The surface this binder covers is a mostly helical face of a sigma-70 family RNA polymerase sigma factor from Eubacteriales. It runs from an acidic stretch, across a patch of nonpolar side chains, to a region rich in arginine and lysine. The binder is a 65-residue minibinder with two helices. All structures and binding outcomes here are computational estimates, and none has been measured.

Target sequence: MSDAIDGDGDGNSLSLMDTISVDDDMLEELDARDACIQVRECVKKCLDAREAAIITLRYGLNDRKPLTQREVAAKCGISRSYVSRIEKKALKKLETAMGTQR

Starting binder: GDGDDDEDEARSIKIFMRFLLGFIRKLLRRARKTKSKKVKKRIRKSVMVLIKKIKRLKKLLRKNQ

Structure prediction before any mutation:
């Protein structure tokens, strides 16, 4: 009587398949679940450490407020023009990674 | 000058926003293909987080202009 669960007539087979599907869907759900982690991994993968650090500070990828180029320069003890140059290079790499499939 | 720095700032922010939009487009395509309502819901939640980041960057862009 309670085995039919909510009176959905064909729920028994669906419950077992839901359990099996959950394992496969859990792998896809982890990948889709955290878009911010995927963005951070792309940044880490495509950029060297200095570029990644600057991009992270500029755009708040570690859950902090985004900083201007001047603020990043002050925080890192470097010139604003150097930050701009590194950032320009980094952004080109990120665009290539996003657009390059061929 | 100060105007050149503001132009560099704005250009860089726009490029990064385009990068985030690319991620959003990929996530939305995956959501349309996925039959699981639970996976669709999680993808939409992730998209909303990225949209919030874009909105904050748009606010910075407006203040620099």
């Amino acid at each position: 009587m309670s085995d039919a669960i909510d009176g959905d007539g064909d729920g028994n087979s669906l419950s077992l398949m839901d359990t099996i599907s959950v394992d496969d869907d859990m792998l896809e759900e982890l990948d889709a679940r955290d878009a911010c982690i995927q963005v951070r991994e792309c940044v880490k993968k495509c950029l060297d450490a200095r570029e990644a650090a600057i991009i992270t500070l500029r755009y708040g990828l570690n859950d902090r407020k985004p900083l201007t180029q001047r603020e990043v320069a002050a925080k890192c003890g470097i010139s604003r023009s150097y930050v701009s140059r590194i950032e320009k290079k980094a952004l080109k790499k990120l665009e290539t990674a996003m657009g390059t499939q061929r | 000058g100060d105007g050149d720095d503001d132009e560099d700032e704005a250009r860089s922010i726009k490029i990064f926003m385009r990068f985030l939009l690319g991620f959003i487009r990929k996530l939305l395509r995956r959501a349309r293909k996925t039959k699981s309502k639970k996976v669709k819901k999680r993808i939409r939640k992730s998209v909303m987080v990225l949209i919030k980041k874009i909105k904050r960057l748009k606010k910075l862009l407006r203040k620099n202009q």

Mutations are always in the binder. Each variant is made from, and compared with, the incumbent, the best design so far.

The first variant combines S12F and S46I. In helix 1, the backbone of S12 hydrogen-bonds to target Y59, while S46 in helix 2 rests on target A35. The pair is predicted to destabilize the complex severely and is discarded. No reliable binding arrangement emerges, so crowding by the larger side chains is only a possible cause.

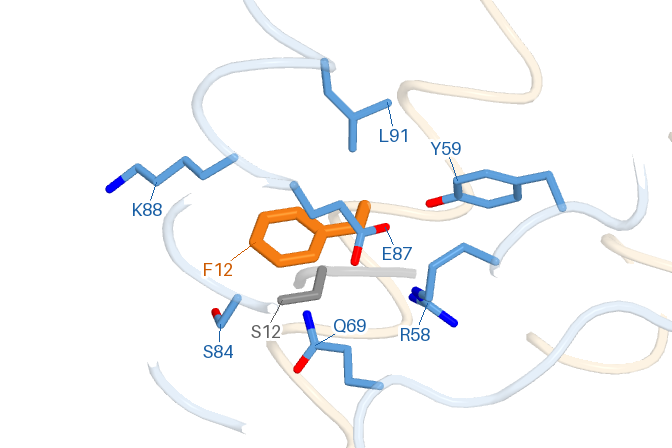
S12F near target Y59, E87 and K88, with the old side chain gray, the new one orange and target residues blue, as in all close-ups. Only one of the repeated predictions is pictured each time, with dashes for its possible hydrogen bonds; the text follows the consensus of the predictions, so the two can differ.

Next come I13A and F16Y in helix 1. I13 grazes target R58 and Y59, and F16 lies against target Y59, L61, L91 and L94. Predicted affinity is essentially unchanged, so the incumbent stays. A13 still brushes Y59, and Y16 keeps Y59 and L91 but lets go of the other leucines. Retaining an aromatic ring may be enough here.

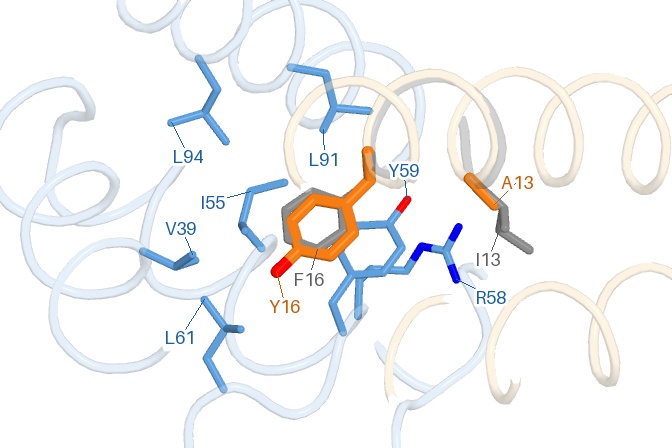
F16Y and I13A with target Y59, L61, L91 and L94.

R42Y and R56Q alter helix 2, where R42 skims target E29 and A32, and R56 leans on target P66. The variant is expected to bind about as well and is not adopted. Y42 settles against E29 and Q56 keeps the proline contact, suggesting that neither charge is essential.

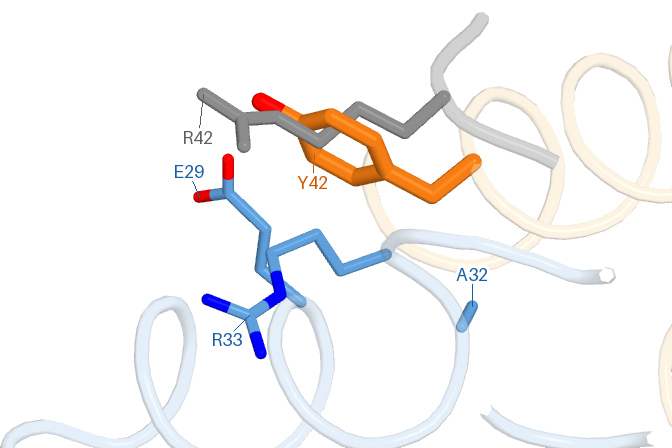
R42Y beside target E29, A32 and R33.

A10V changes a helix 1 residue with no lasting target contact, and K26M one that just reaches target M98. Predicted affinity holds level, and the incumbent remains. The binder shifts, but neither new side chain engages the target, which probably explains the indifference.

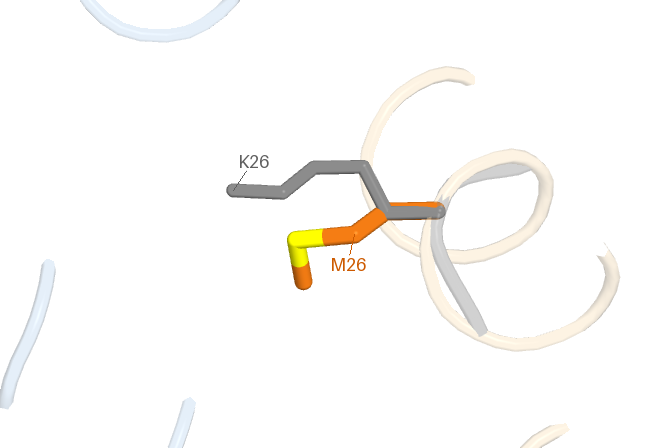
K26M, with the old binder overlaid on the new pose and no target residue close enough to draw.

Now consider F19Y with L57A. F19 in helix 1 sits against target C42, L94 and M98, and L57 in helix 2 against target Y59. This variant is expected to be a weaker binder and is dropped. The binder moves, Y19 loses C42, and A57 hardly reaches Y59. A hydroxyl in nonpolar surroundings or the shortened side chain could be responsible.

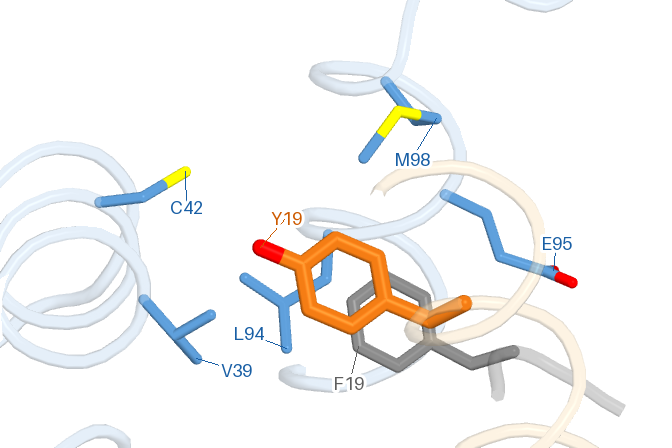
F19Y among target C42, L94 and M98.

E9L is paired with R42A. E9 in helix 1 forms a salt bridge with target R58, lies along T68 and Q69, and hydrogen-bonds to the Q69 backbone; R42 has only its glancing contacts. Predicted affinity decreases sharply, and both are rejected. The model finds no dependable placement. Leucine cannot make glutamate's polar bonds, which makes E9L the likelier cause.

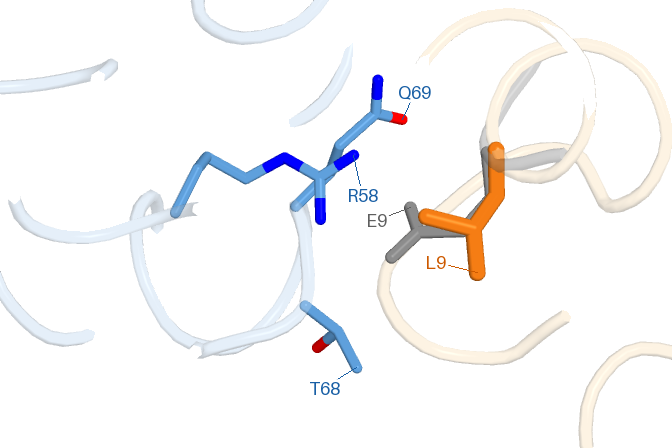
E9L near target R58, T68 and Q69, with the variant overlaid on the earlier design's pose.

E9A replaces the same glutamate, alongside F23Y in helix 1, where F23 contacts target Q38, V39, C42 and M98. The variant is expected to be a far weaker binder, leaving the incumbent in place. In a shifted pose, A9 scarcely meets R58 and Q69, while Y23 hydrogen-bonds to Q38 but loses C42. Both substitutions at position 9 remove the carboxylate, suggesting that it matters, although neither is tested alone.

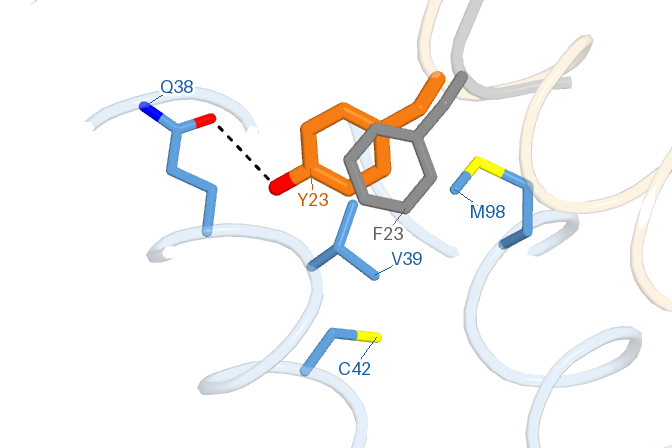
F23Y with target Q38, V39, C42 and M98.

F23K and K26A change that phenylalanine and the lysine at the edge of target M98. Together they are predicted to destabilize the complex greatly and are set aside. The binder repositions, with K23 keeping only M98 and A26 making no steady contact. A charged amine is probably a poor substitute for a ring on this nonpolar patch.

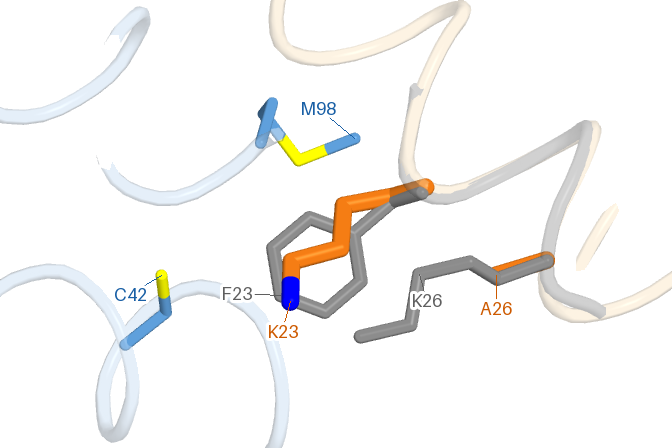
F23K and K26A near target C42 and M98, with the old binder overlaid on the new pose.

F16M and K26W replace the ring that lies among target Y59, L61, L91 and L94, and again the lysine near M98. Predicted affinity decreases steeply, so neither is kept. M16 retains only Y59, and W26 brushes target Q101. As the binder shifts, its D8 and E9 lose hydrogen bonds. Since tyrosine was tolerated at position 16, losing the ring is a plausible cause, though the tryptophan may contribute.

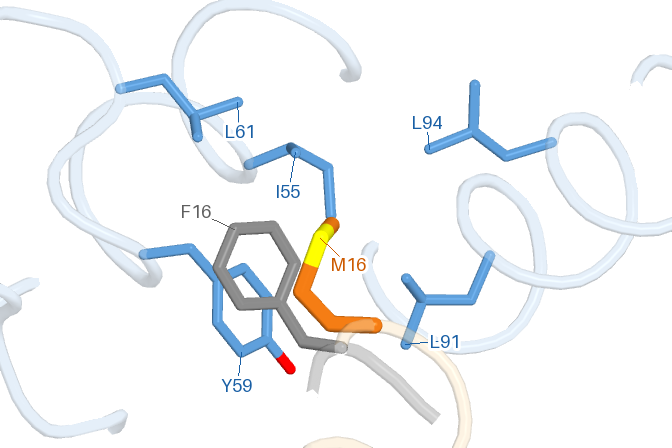
F16M with target Y59, L61, L91 and L94.

D5E and L60F lie at opposite ends of the binder's sequence. D5 forms a salt bridge with target R80, and L60 touches target P66. The pair is predicted to stabilize the complex and becomes the incumbent. E5 pairs with both R70 and R80 of the target, and F60 spreads across the loop of P66, L67 and T68. Longer reach and broader packing may each help.

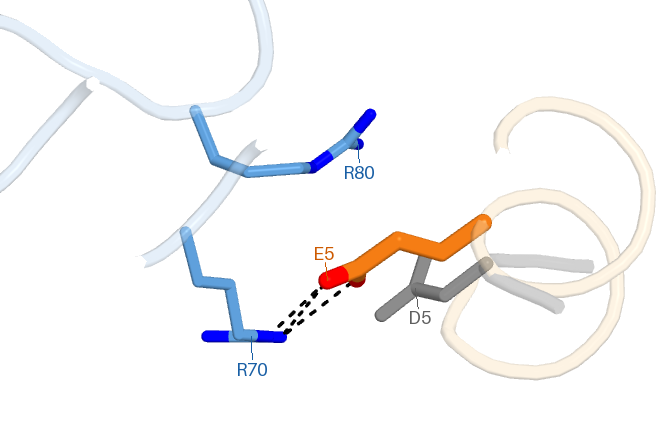
D5E with target R70 and R80, with the old binder overlaid on the new pose.

On that background come L27Y in helix 1 and S46N. Here L27 only grazes target Q38, and S46 makes faint contact with target D31, D34 and A35. Predicted affinity increases, and both mutations are carried forward. Y27 rests on A35 and hydrogen-bonds to Q38. N46 lies against D34 and A35 and hydrogen-bonds to the target backbone at A32 and A35. Both appear to turn loose proximity into specific bonds, though their shares cannot be separated.

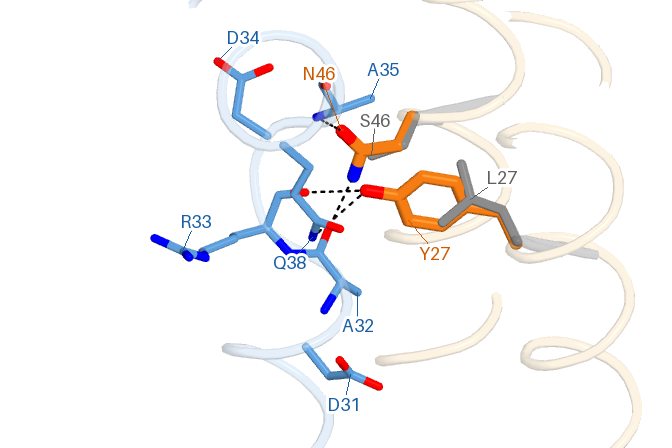
S46N and L27Y near target A32, D34, A35 and Q38, with the old binder overlaid on the new pose.

S12D is tried with I15V. S12 has its backbone bond to target Y59, and I15, also in helix 1, meets target L91 and E95. The variant is expected to be a weaker binder and is not retained. V15 keeps both partners. D12 adds a salt bridge to target K88 and a hydrogen bond to Q69, but sits near the negative E87. The binder shifts, and its D8 loses bonds to target R80 and S84, so the costs may outweigh the additions.

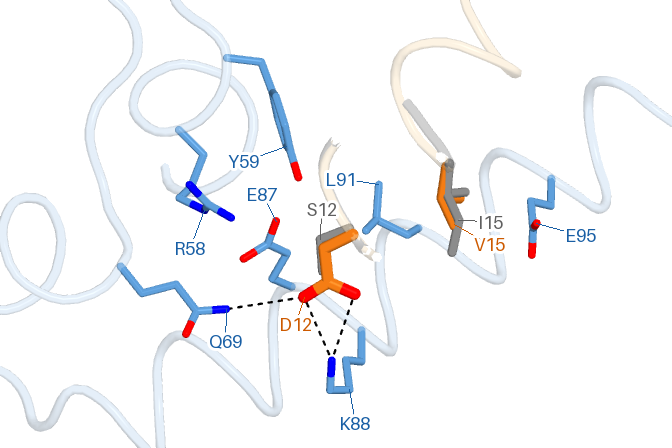
S12D and I15V near target E87, K88, L91 and E95, with the old binder overlaid on the new pose.

K38N and N46W follow in helix 2. K38 has no steady partner, whereas N46 bonds to the target backbone at A32 and A35. Predicted affinity decreases, and the incumbent stands. N38 stays off the interface. W46 covers target D31, D34 and A35 without those hydrogen bonds, and binder Y27 loses A35. Bulk seems unable to replace the amide's fit.

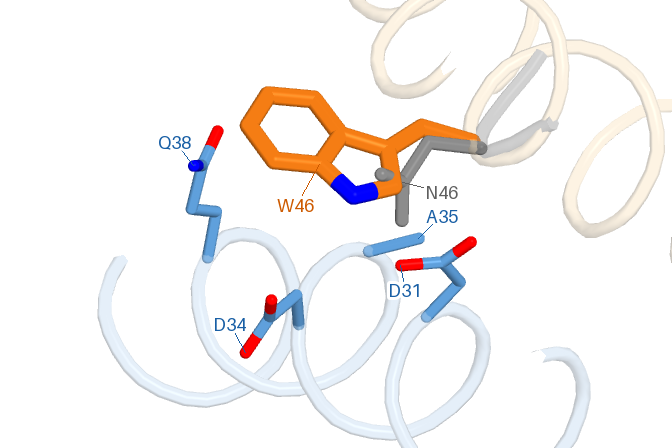
N46W near target D31, D34 and A35, with the old binder overlaid on the new pose.

G3A, in a loop without lasting target contact, accompanies S12D, at the serine bonded to target Y59. The combination is predicted to destabilize the complex and is discarded. A3 finds no partner. D12 again pairs with target K88 beside E87, and binder D8 loses its salt bridge to target R80, pointing toward the aspartate as the cause.

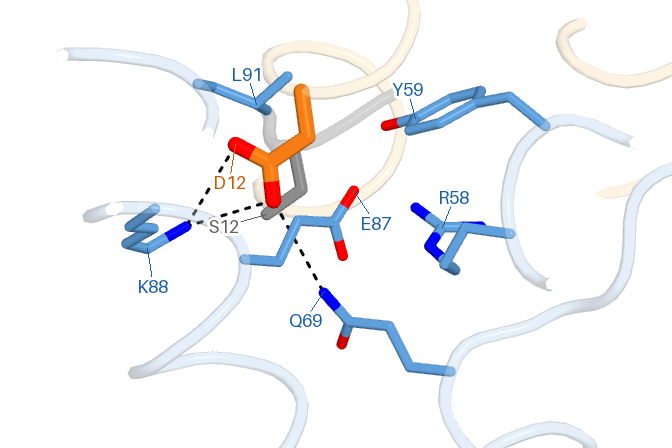
S12D with target Y59, Q69, E87 and K88.

Another variant joins S12D, at that same Y59 contact, with K38R, away from the target. It is expected to be a weaker binder and is passed over. R38 remains unengaged, D12 again neighbors target E87, and binder D8 loses target R80 and S84. The same pattern with different companion mutations suggests that the new acid disturbs this charged region despite its salt bridge.

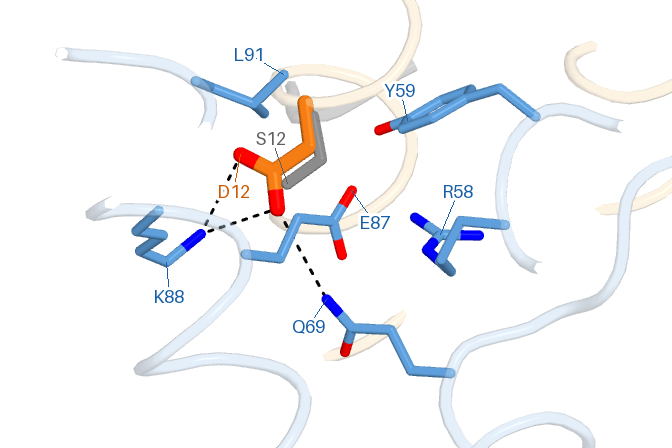
S12D among target Y59, E87, K88 and L91.

K45R and K52R exchange helix 2 lysines that have no consistent target contact. Predicted affinity stays about the same, so the incumbent is kept. Neither arginine finds a partner, and preserving charge away from the interface presumably changes little.

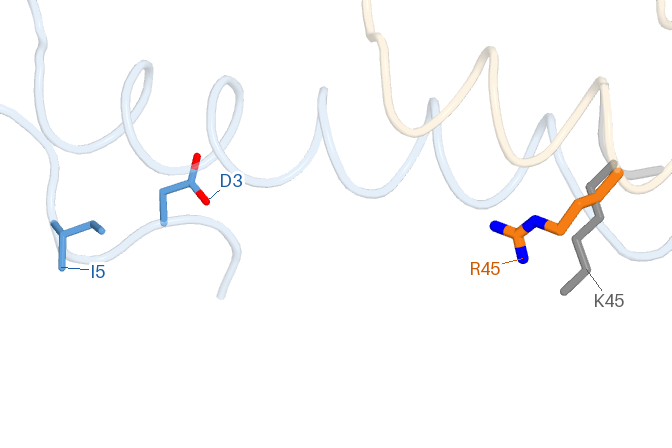
K45R with target D3 and I5.

D8Y is combined with K45W. D8 in helix 1 has a salt bridge to target R80 and a hydrogen bond to S84, while K45 is free. The variant is predicted to destabilize the complex and is rejected. Y8 instead leans on target K88, and W45 makes no steady contact. In the shifted pose, binder S12 gains hydrogen bonds to target R58, Y59 and E87, but these apparently do not make up for the lost aspartate.

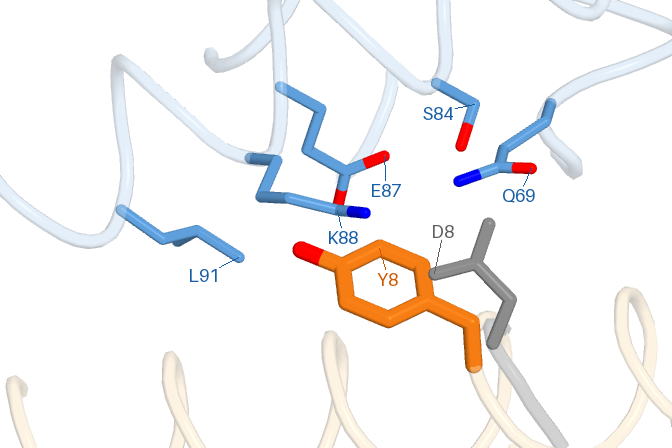
D8Y near target S84 and K88, with the old binder overlaid on the new pose.

The best design overall carries D5E, L27Y, S46N and L60F. It is expected to be a much stronger binder than the start, and its interface is modelled with confidence.

Final binder: GDGDEDEDEARSIKIFMRFLLGFIRKYLRRARKTKSKKVKKRIRKNVMVLIKKIKRLKKFLRKNQ

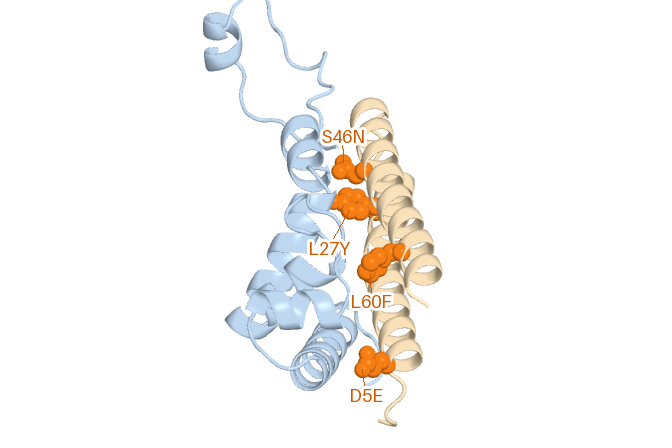
The final complex, with the target pale blue, the binder pale orange and side chains that differ from the start as orange spheres.

For this target, the predictions favor a nonpolar core flanked by well-placed polar bonds, although paired mutations leave individual contributions uncertain. Binder positions 16, 19 and 23 suit phenylalanine, covering target V39, C42, Y59, L61, L91, L94 and M98, with tyrosine tolerated at 16. Acids at binder positions 5, 8 and 9 meet target R80 and R58. Near target A32, A35 and Q38, the favored pair is binder Y27 and N46, which combine packing with hydrogen bonds. Binder L57 and F60 supply nonpolar cover around the target's P66 loop, and position 12 fares best as a small, neutral serine.

The predictions argue against removing the acids at binder positions 8 and 9, adding one at 12 beside target E87, putting charge at 23, giving up the ring at 16, or placing a bulky hydrophobic side chain at 46.